The target is an HNH endonuclease, possibly a single domain of it.

Target sequence: MKSVIGVYLDNSDFFYHRARFLDAIEMIESGFKEYRLAHDDLEALQGNSVFTLQAKALCKSRIDIASKKIERGMSWLRTAEINMGQWYGENLENKRTFVNVENLKDY

The binder is an antibody Fv, with heavy chain HC and light chain LC, each numbered sequentially from its first residue.

Starting design: VH: EVQLLESGGGLVQPGGSLRLSCAASGINLGSYGYMYWVRQAPGKGLEWIGSIDSKDPSATYYADSAKGRFTISRDNSKNTLYLQMNSLRAEDTAVYYCARDGSDMPETMYLWGQGTLVTVSS VL: DIQMTQSPSSLSASVGDRVTITCQASESVINNYLAWYQQKPGKAPKLLIYRASNLQSGVPSRFSGSGSGTDFTLTISSLQPEDFATYYCQQSNPLQDERYTFGGGTKVEIK

The predicted pose of the binder on its target:
């Protein structure tokens, strides 16, 4: 995000939410990779020995965690987009409204 | 200069109460991220105590060791974070730090105060 | 809660040595939300590395972080006298309601 010359904006809120957005993308991508690996491992397990059943349970646990990771990442994406949009509304629209001709002497 | 400065530490008897303050300068505590309380008992490691969201003061989170006894709050007009500690025990003796996320670092304690010592002793 | 096991608890090394400190989590650290801090006696912790491998601005390039999942490493490629300090790892888990856990610390002493 570039600073606007002649307008004093606090960009820290925006950059925080942008960082959250980028982290969310990584979490979703990582979650999909983990899901695929655990699913493939589960499909490869054959039989019903005690050890095989325990291994299957661990794969199902990995799938559950990966799914929650994807779901949480999607939630972070939506929230970050909303907060970045609200930041623009609060910092550009509101400040343009308050910075008009009768207030020029303050600048 | 961006700074966090803790105050309010001191000597207190077990069962007592104490309120710590963390005054910010050079930044607005209400603008982004989480603020944290972290303690360190003498000669020991760091322990997270709790967090508060900068935007939603009801979004507070506590370690099990603090739940029910400690309350995190903030006052935007004073740009200050608080830790209210009740039912204090000897094991609460520690240096208490406040900390905050960096502007591009979610979930990361970038900025730290210098700490305030709380001693709980009979 | 995720438990962070940091190794070694202390070490002694000469100036110029390569130093490696490890941190092992009891559960996978989601999305590599793992940070490393340096703390000198009587001072607050200082952030060195965030998100497992990102070097904080102003931190010397001899510091590096690596790892993922449950195993993380802080490396000092050529130990300097000013690196005498205690080092802590810290995780945050976005799936556990913003809970945070520090490792027990590694004290680095210069011979």
């Amino acid at each position: 995000m570039k600073s606007v010359i002649g307008v004093y904006l606090d960009n820290s809120d925006f950059f925080y939410h942008r960082a959250r957005f980028l982290d969310a993308i990584e979490m979703i991508e990582s979650g999909f990779k983990e899901y695929r690996l655990a699913h493939d491992d589960l499909e490869a397990l054959q039989g019903n020995s005690v050890f095989t059943l325990q291994a299957k349970a661990l794969c199902k646990s990995r799938i559950d965690i990966a799914s929650k990771k994807i779901e949480r990442g999607m939630s972070w994406l939506r929230t970050a987009e909303i907060n970045m949009g609200q930041w623009y509304g609060e910092n550009l629209e509101n400040k343009r409204t308050f910075v008009n001709v009768e207030n020029l002497k303050d600048y | 200069e961006v700074q966090l400065l803790e105050s309010g530490g001191g000597l207190v008897q077990p069962g007592g109460s104490l309120r710590l303050s963390c005054a910010a300068s050079g930044i607005n505590l209400g603008s982004y991220g989480y603020m944290y309380w972290v303690r360190q008992a003498p000669g020991k490691g760091l322990e997270w105590i709790g967090s508060i969201d900068s935007k939603d003061p009801s979004a507070t989170y506590y370690a099990d060791s603090a739940k029910g006894r400690f309350t995190i709050s903030r006052d935007n007009s004073k740009n200050t974070l608080y830790l209210q500690m009740n039912s204090l025990r000897a094991e609460d003796t520690a240096v208490y730090y406040c900390a905050r996320d960096g502007s591009d670092m979610p979930e990361t304690m970038y900025l730290w105060g210098q700490g305030t010592l709380v001693t709980v002793s009979s | 809660d995720i438990q962070m096991t940091q190794s070694p608890s202390s070490l002694s090394a000469s100036v110029g040595d390569r130093v490696t400190i490890t941190c092992q989590a009891s559960e996978s650290v989601i999305n590599n939300y793992l940070a490393w801090y340096q703390q000198k006696p009587g001072k607050a912790p200082k952030l060195l590395i965030y998100r497992a491998s990102n070097l904080q601005s102003g931190v010397p390039s001899r510091f590096s972080g690596s790892g993922s999942g449950t195993d993380f490493t802080l490396t000092i490629s050529s130990l300097q006298p000013e690196d005498f300090a205690t080092y802590y790892c810290q995780q945050s888990n976005p799936l556990q309601d913003e809970r945070y856990t520090f490792g027990g610390g590694t004290k680095v002493e210069i011979k």

Every structure and every binding effect described here is computed from models, not measured, so each is a prediction.

What happens if LC R51 becomes isoleucine while LC L95 becomes methionine? The first candidate carries both swaps, R51I and L95M. R51, in CDR-L2, forms salt bridges with target D23 and E26. L95, in CDR-L3, rests against target K69 and R72.

Result: predicted affinity decreases sharply, and the starting design remains the current lead. The model no longer gives a reliable placement for either new side chain. Isoleucine has no charge to pair with the two acids, which probably contributes, but the swaps come together and their shares cannot be separated.

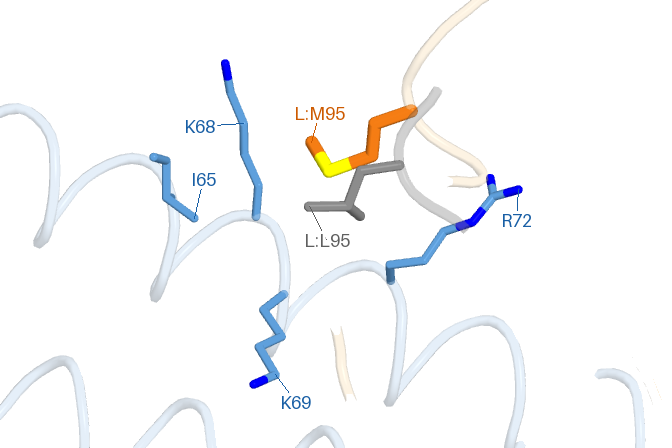
LC L95M laid onto the earlier pose, with the old side chain gray, the new one orange, and target residues I65, K68, K69 and R72 blue. Dashes in these pictures mark polar contacts in a single prediction; the discussion ignores those that don't recur across predictions.

Can CDR-H1 take a lysine at its surface and a different hydrophobic residue further along? This candidate pairs HC S31K with HC M35I. S31 only grazes target D13, and M35 has no lasting contact with the target.

Result: the modelled interface improves, and this candidate becomes the current lead. K31 lies near target D10 and D13, though it touches both only lightly, and I35 still makes no steady contact. LC N31 loses its packing against target E26. A positive charge near two acids is a plausible source of the gain, but M35I is not tested alone, so the credit stays shared.

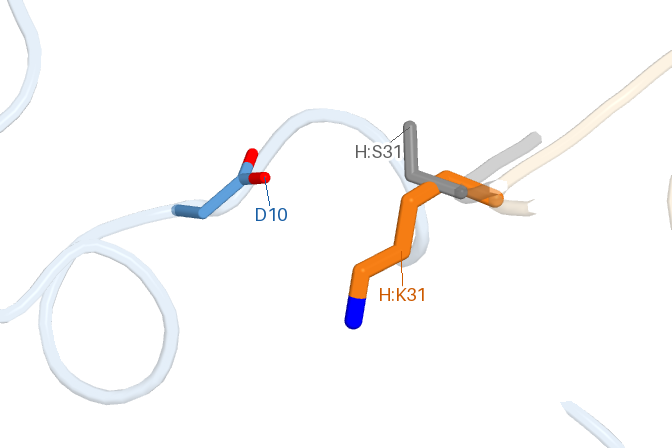
HC S31K, drawn with target D10.

What does HC E107 contribute at the tip of CDR-H3? The next candidate combines HC E107A with LC Y100F. E107 forms a salt bridge with target R20, while LC Y100 has no steady target contact.

Result: the pair is predicted to diminish binding, and the current lead stays. A107 makes only slight contact with target Y16 and R20, and F100 remains without a partner. The backbone of HC Y32 gains a hydrogen bond to target D13, which evidently does not compensate. Alanine cannot form the salt bridge, so its loss is the likelier cause, though the pairing leaves some doubt.

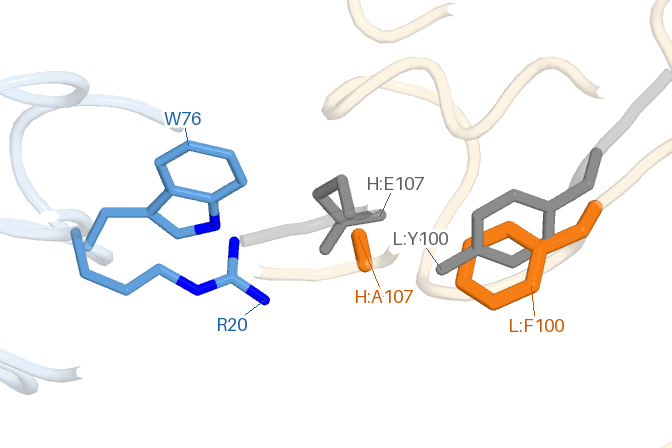
HC E107A and LC Y100F, with target R20 and W76.

If an acid is already in place, does its length matter? HC D101E is a single swap in CDR-H3 that keeps the negative charge and adds one carbon to the side chain. D101 hydrogen-bonds to target Y16 and packs against it.

Result: predicted affinity increases strongly, and D101E joins the current lead. E101 keeps both contacts with Y16 and adds a salt bridge with target R20. The longer side chain probably allows that extra reach. Elsewhere, HC K31 now packs on target D10 and D13, and HC E107 packs on R20. HC K55 loses its salt bridge with D13, and HC P106 no longer packs on Y16.

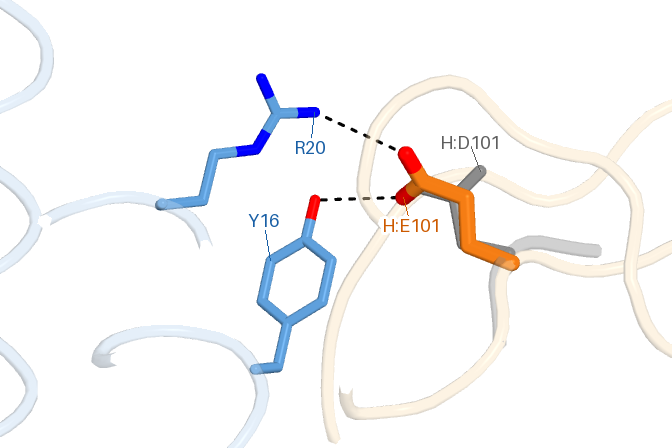
HC D101E beside target Y16 and R20.

Would more aliphatic bulk suit the middle of CDR-H1? This candidate carries HC Y32L and HC G33I. Y32 packs on target S12, D13 and Y16, and G33 just brushes Y16.

Result: the modelled interface deteriorates severely, and the current lead is kept. Neither L32 nor I33 receives a trustworthy position. Leucine lacks tyrosine's aromatic ring and hydroxyl, which may matter among these residues, but added bulk at position 33 could be equally responsible.

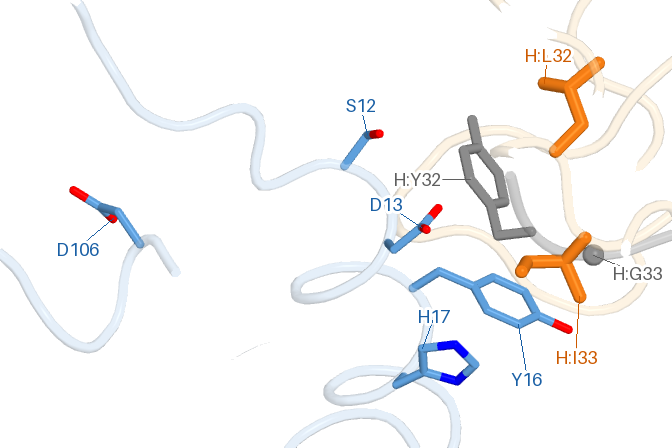
HC Y32L and HC G33I, with target S12, D13, Y16, H17 and D106.

Is arginine interchangeable with lysine at HC 31, and is there room for a large ring at HC 103? The candidate joins HC K31R to HC S103Y. K31 packs on target D10 and D13 and forms a salt bridge with D13. S103 packs on target S12, and its backbone hydrogen-bonds to the backbone of Y16.

Result: predicted binding is essentially unchanged, so the current lead carries on without these swaps. R31 forms salt bridges with both D10 and D13 and a hydrogen bond to the backbone of D10. Y103 keeps the old contacts and adds packing on target F15 and N103. The contacts do not explain why these additions bring no predicted gain.

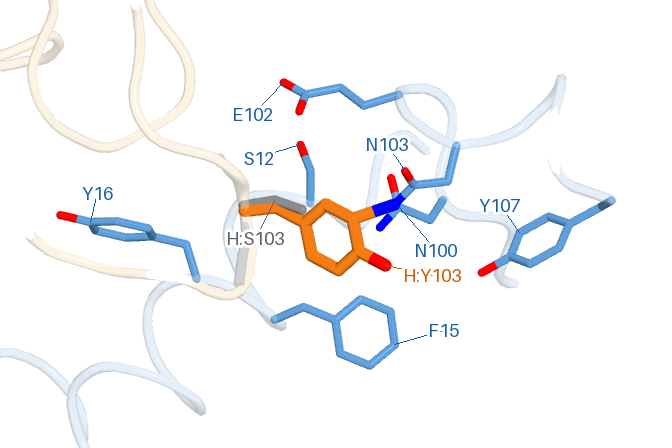
HC S103Y, with target S12, F15, Y16, N100, E102, N103 and Y107.

What if HC G33 alone becomes tyrosine? This candidate, HC G33Y, puts a large polar aromatic side chain where glycine barely meets target Y16.

Result: the swap is predicted to diminish binding, and the current lead is unchanged. Y33 does find partners: it hydrogen-bonds to the backbone of target S12 and to D13, and packs on Y16. Yet HC K31 stops packing on D10, and HC Y32 trades its packing on S12 for packing on H17. The likely reason is that the bulkier side chain disturbs its neighbours, so new contacts do not guarantee a better interface.

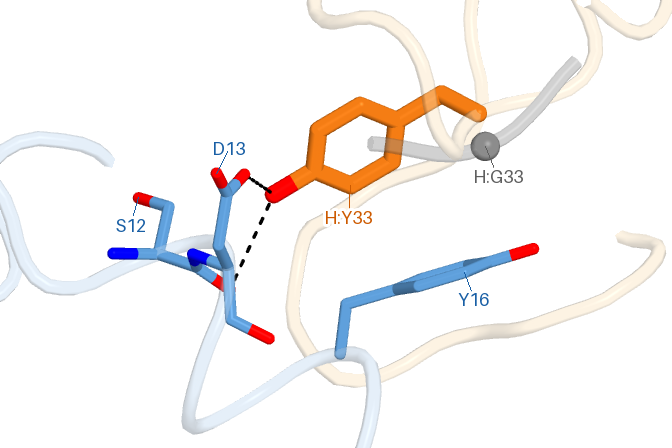
HC G33Y, with target S12, D13 and Y16.

With tyrosine at HC 33, can its neighbour be a smaller polar residue? The candidate combines HC Y32N with HC G33Y. In the current lead, Y32 packs on target S12, D13 and Y16, while G33 scarcely touches Y16.

Result: predicted affinity decreases greatly, and neither swap is carried forward. N32 packs on target H17, hydrogen-bonds to N83 and makes a backbone hydrogen bond to Y16. Y33 makes the same contacts as when swapped alone, and HC K31 again loses its packing on D10. Since G33Y alone brings a smaller predicted loss, the further drop points to Y32N, perhaps because asparagine has no aromatic ring.

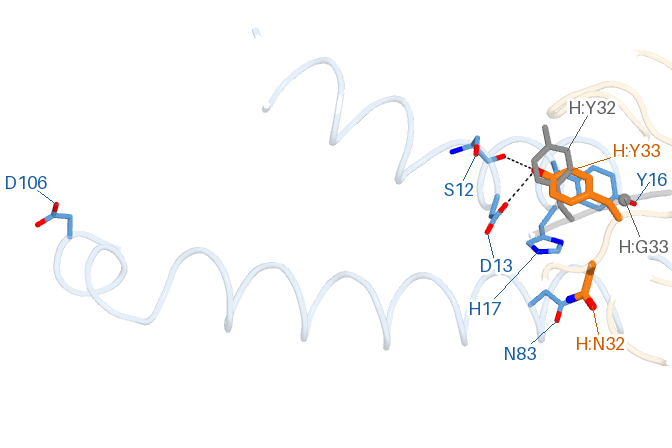
HC Y32N and HC G33Y, with target S12, D13, Y16, H17, N83 and D106.

Does the side chain of HC S54 matter in CDR-H2? HC S54G removes it, at a position with no steady target contact.

Result: predicted binding holds level, and the current lead keeps S54. G54 also makes no lasting contact, although neighbouring HC K55 gains a hydrogen bond to target N83. A small change away from the target would be expected to have little effect.

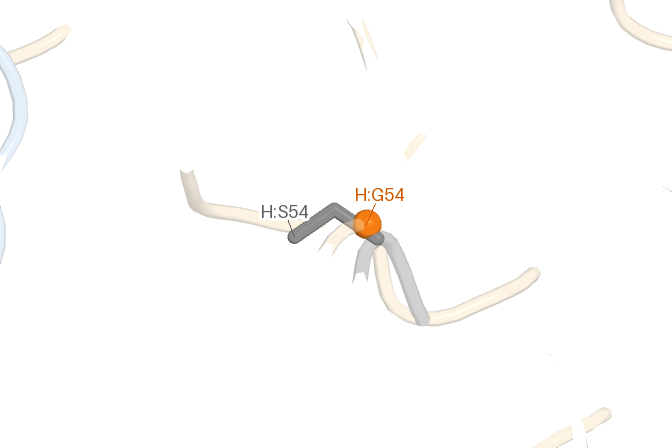
HC S54G, with no target residue close enough to be drawn.

Can a flexible hydrophobic chain stand in for LC Y33? This candidate pairs LC Y33M with HC G26A. Y33, in CDR-L1, hydrogen-bonds to target D23 and packs on D23 and W76. G26 has no steady contact.

Result: the modelled interface deteriorates markedly, and the current lead stands. M33 still packs on D23 and W76 but cannot replace the side-chain hydrogen bond, a likely part of the loss. A26 merely grazes target Y107. Further away, HC E101 loses its salt bridge with R20, even as LC D97 gains one with R72. The two swaps are not separated.

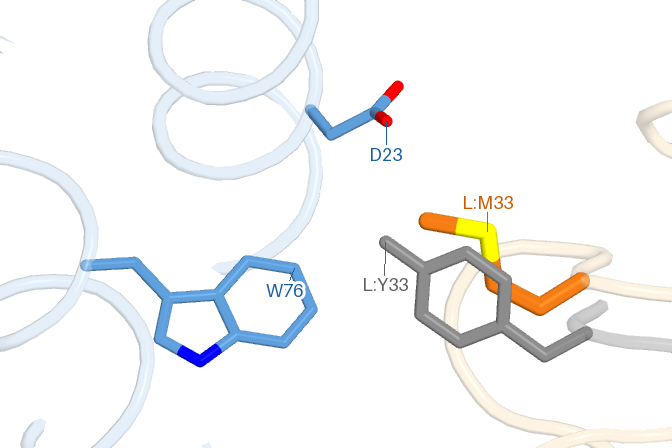
LC Y33M, with target D23 and W76.

What follows from removing a charge at HC 104 and shortening a side chain at LC 96? The candidate contains HC D104N and LC Q96S. D104 lightly touches target F15 and A19, and Q96 has no steady contact.

Result: the pair is predicted to boost binding, and both swaps enter the current lead. N104 only grazes A19, and S96 still lacks a lasting partner. The contacts do not account for the gain, and nothing here shows which swap matters.

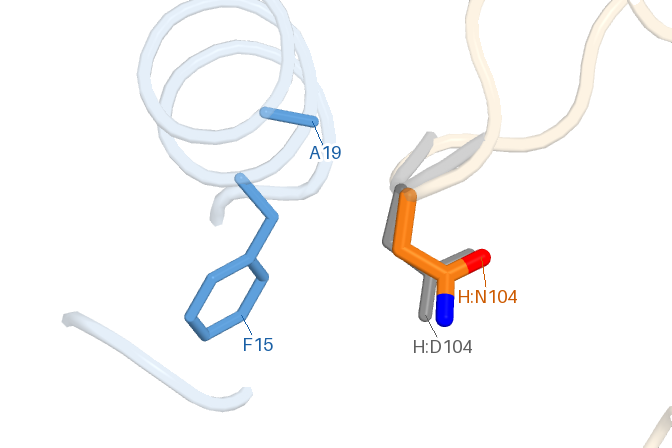
HC D104N, with target F15 and A19.

Could an aromatic ring do the work of LC L95? LC L95F is tested alone. In the current lead, L95 packs on target K68, K69 and R72.

Result: predicted affinity decreases substantially, so leucine stays. F95 packs only on R72. LC P94 loses its backbone hydrogen bond to R72, and HC E107 no longer packs on W76, while HC K31 regains a salt bridge with D13. The larger, rigid ring probably fits this site less well than leucine.

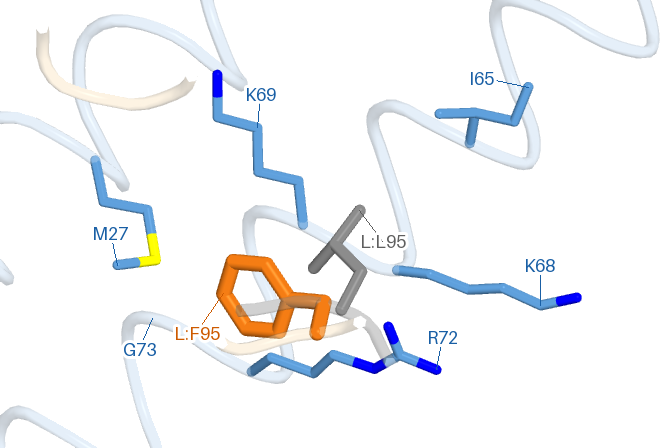
LC L95F, with target M27, I65, K68, K69, R72 and G73.

Can HC P106 give way to leucine while LC Y33 gives way to methionine? This candidate carries HC P106L and LC Y33M. P106 packs on target A19 and R20; Y33 hydrogen-bonds to D23 and packs on D23 and W76.

Result: the modelled interface worsens dramatically, and the current lead remains. Neither new side chain has a dependable modelled position. Methionine cannot supply tyrosine's hydroxyl, a plausible contributor, but the effect of P106L remains unknown.

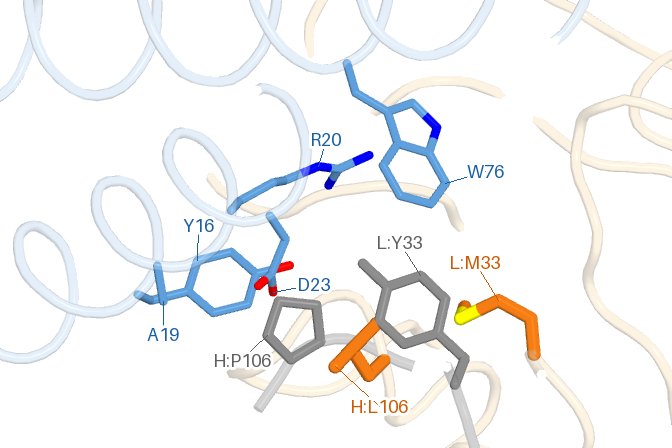
HC P106L and LC Y33M, with target Y16, A19, R20, D23 and W76.

What if HC Y32 gets a larger ring and LC L95 a positive charge? The candidate joins HC Y32W to LC L95R. Y32 packs on target S12, D13 and Y16; L95 packs on K68, K69 and R72.

Result: the pair is predicted to diminish binding heavily, and the current lead holds. W32 keeps all the old packing and adds a hydrogen bond to S12, but R95 barely meets R72. LC P94 loses its backbone hydrogen bond to R72, and LC I30 its packing on K69. Placing arginine among three positive residues likely causes repulsion, although W32 cannot be cleared.

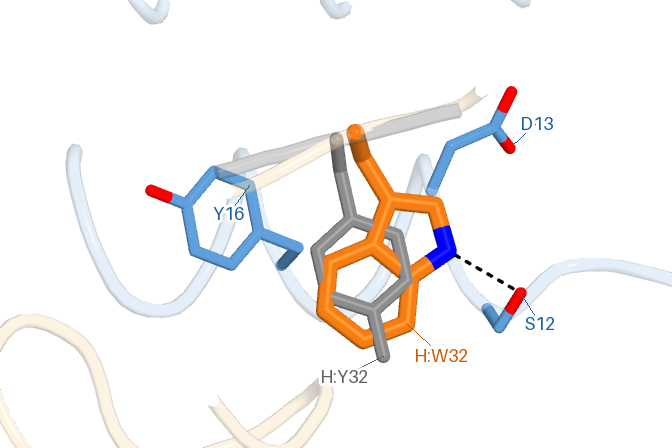
HC Y32W, with target S12, D13 and Y16.

Can a large aromatic residue replace the acid at HC 101? HC E101W is tested alone. E101 hydrogen-bonds to target Y16, packs on it, and forms a salt bridge with R20.

Result: predicted affinity falls steeply, and E101 is retained. The model finds no dependable position for W101. Tryptophan cannot supply the negative charge that pairs with R20, which probably explains part of the loss.

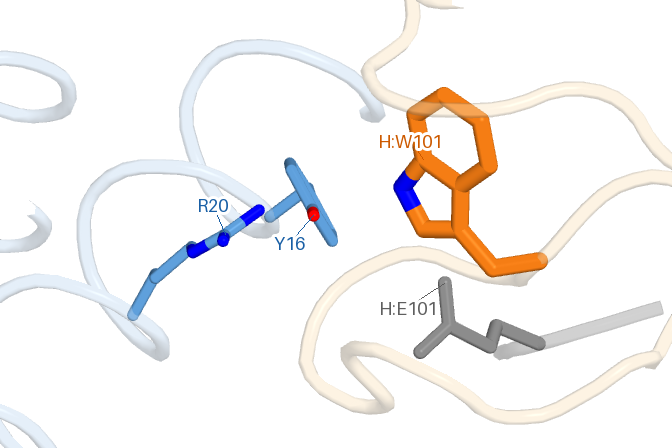
HC E101W, with target Y16 and R20.

The overall best is therefore the lead carrying HC S31K, M35I, D101E and D104N with LC Q96S, and it is predicted to bind far better than the starting design.

Final design: VH: EVQLLESGGGLVQPGGSLRLSCAASGINLGKYGYIYWVRQAPGKGLEWIGSIDSKDPSATYYADSAKGRFTISRDNSKNTLYLQMNSLRAEDTAVYYCAREGSNMPETMYLWGQGTLVTVSS VL: DIQMTQSPSSLSASVGDRVTITCQASESVINNYLAWYQQKPGKAPKLLIYRASNLQSGVPSRFSGSGSGTDFTLTISSLQPEDFATYYCQQSNPLSDERYTFGGGTKVEIK

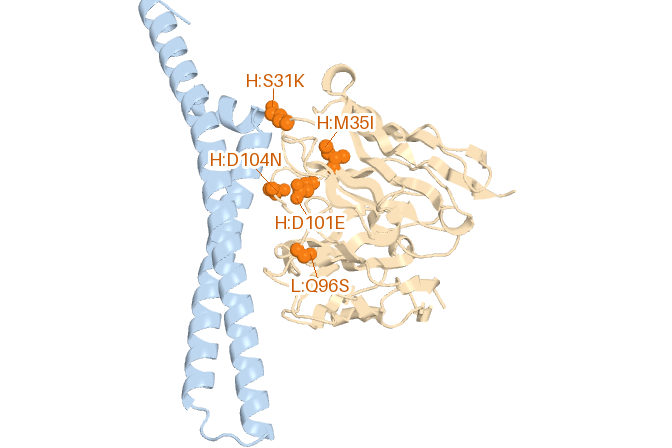
The whole final complex, with the target pale blue, the binder pale orange, and side chains that differ from the start shown as orange spheres.

What does this target want from a binder? The predictions favor matching its charges first. Target R20 calls for acids in CDR-H3: glutamate at HC 101 has the clearest support, beating both aspartate and tryptophan in single swaps, and glutamate at HC 107 looks useful. Target D10 and D13 appear to welcome a positive residue at HC 31, where lysine and arginine seem similar, though neither is tested alone. Target D23 and E26 suit arginine at LC 51, with the same caution.

The predictions also favor tyrosine at HC 32, against S12, D13 and Y16, and at LC 33, where it both packs and hydrogen-bonds to D23. Leucine at LC 95 fits beside K68, K69 and R72; phenylalanine alone is much worse, and methionine and arginine fare badly in pairs. Glycine at HC 33 is preferable to tyrosine, and proline at HC 106 is best left alone until leucine is tested separately.

Avoid removing an acid that faces R20, adding positive charge near K68, K69 and R72, or crowding HC 33. Above all, avoid judging a swap by its new contacts alone: tyrosine at HC 33 gains several and is still predicted to bind less well, while the pair D104N and Q96S helps without any visible new contact.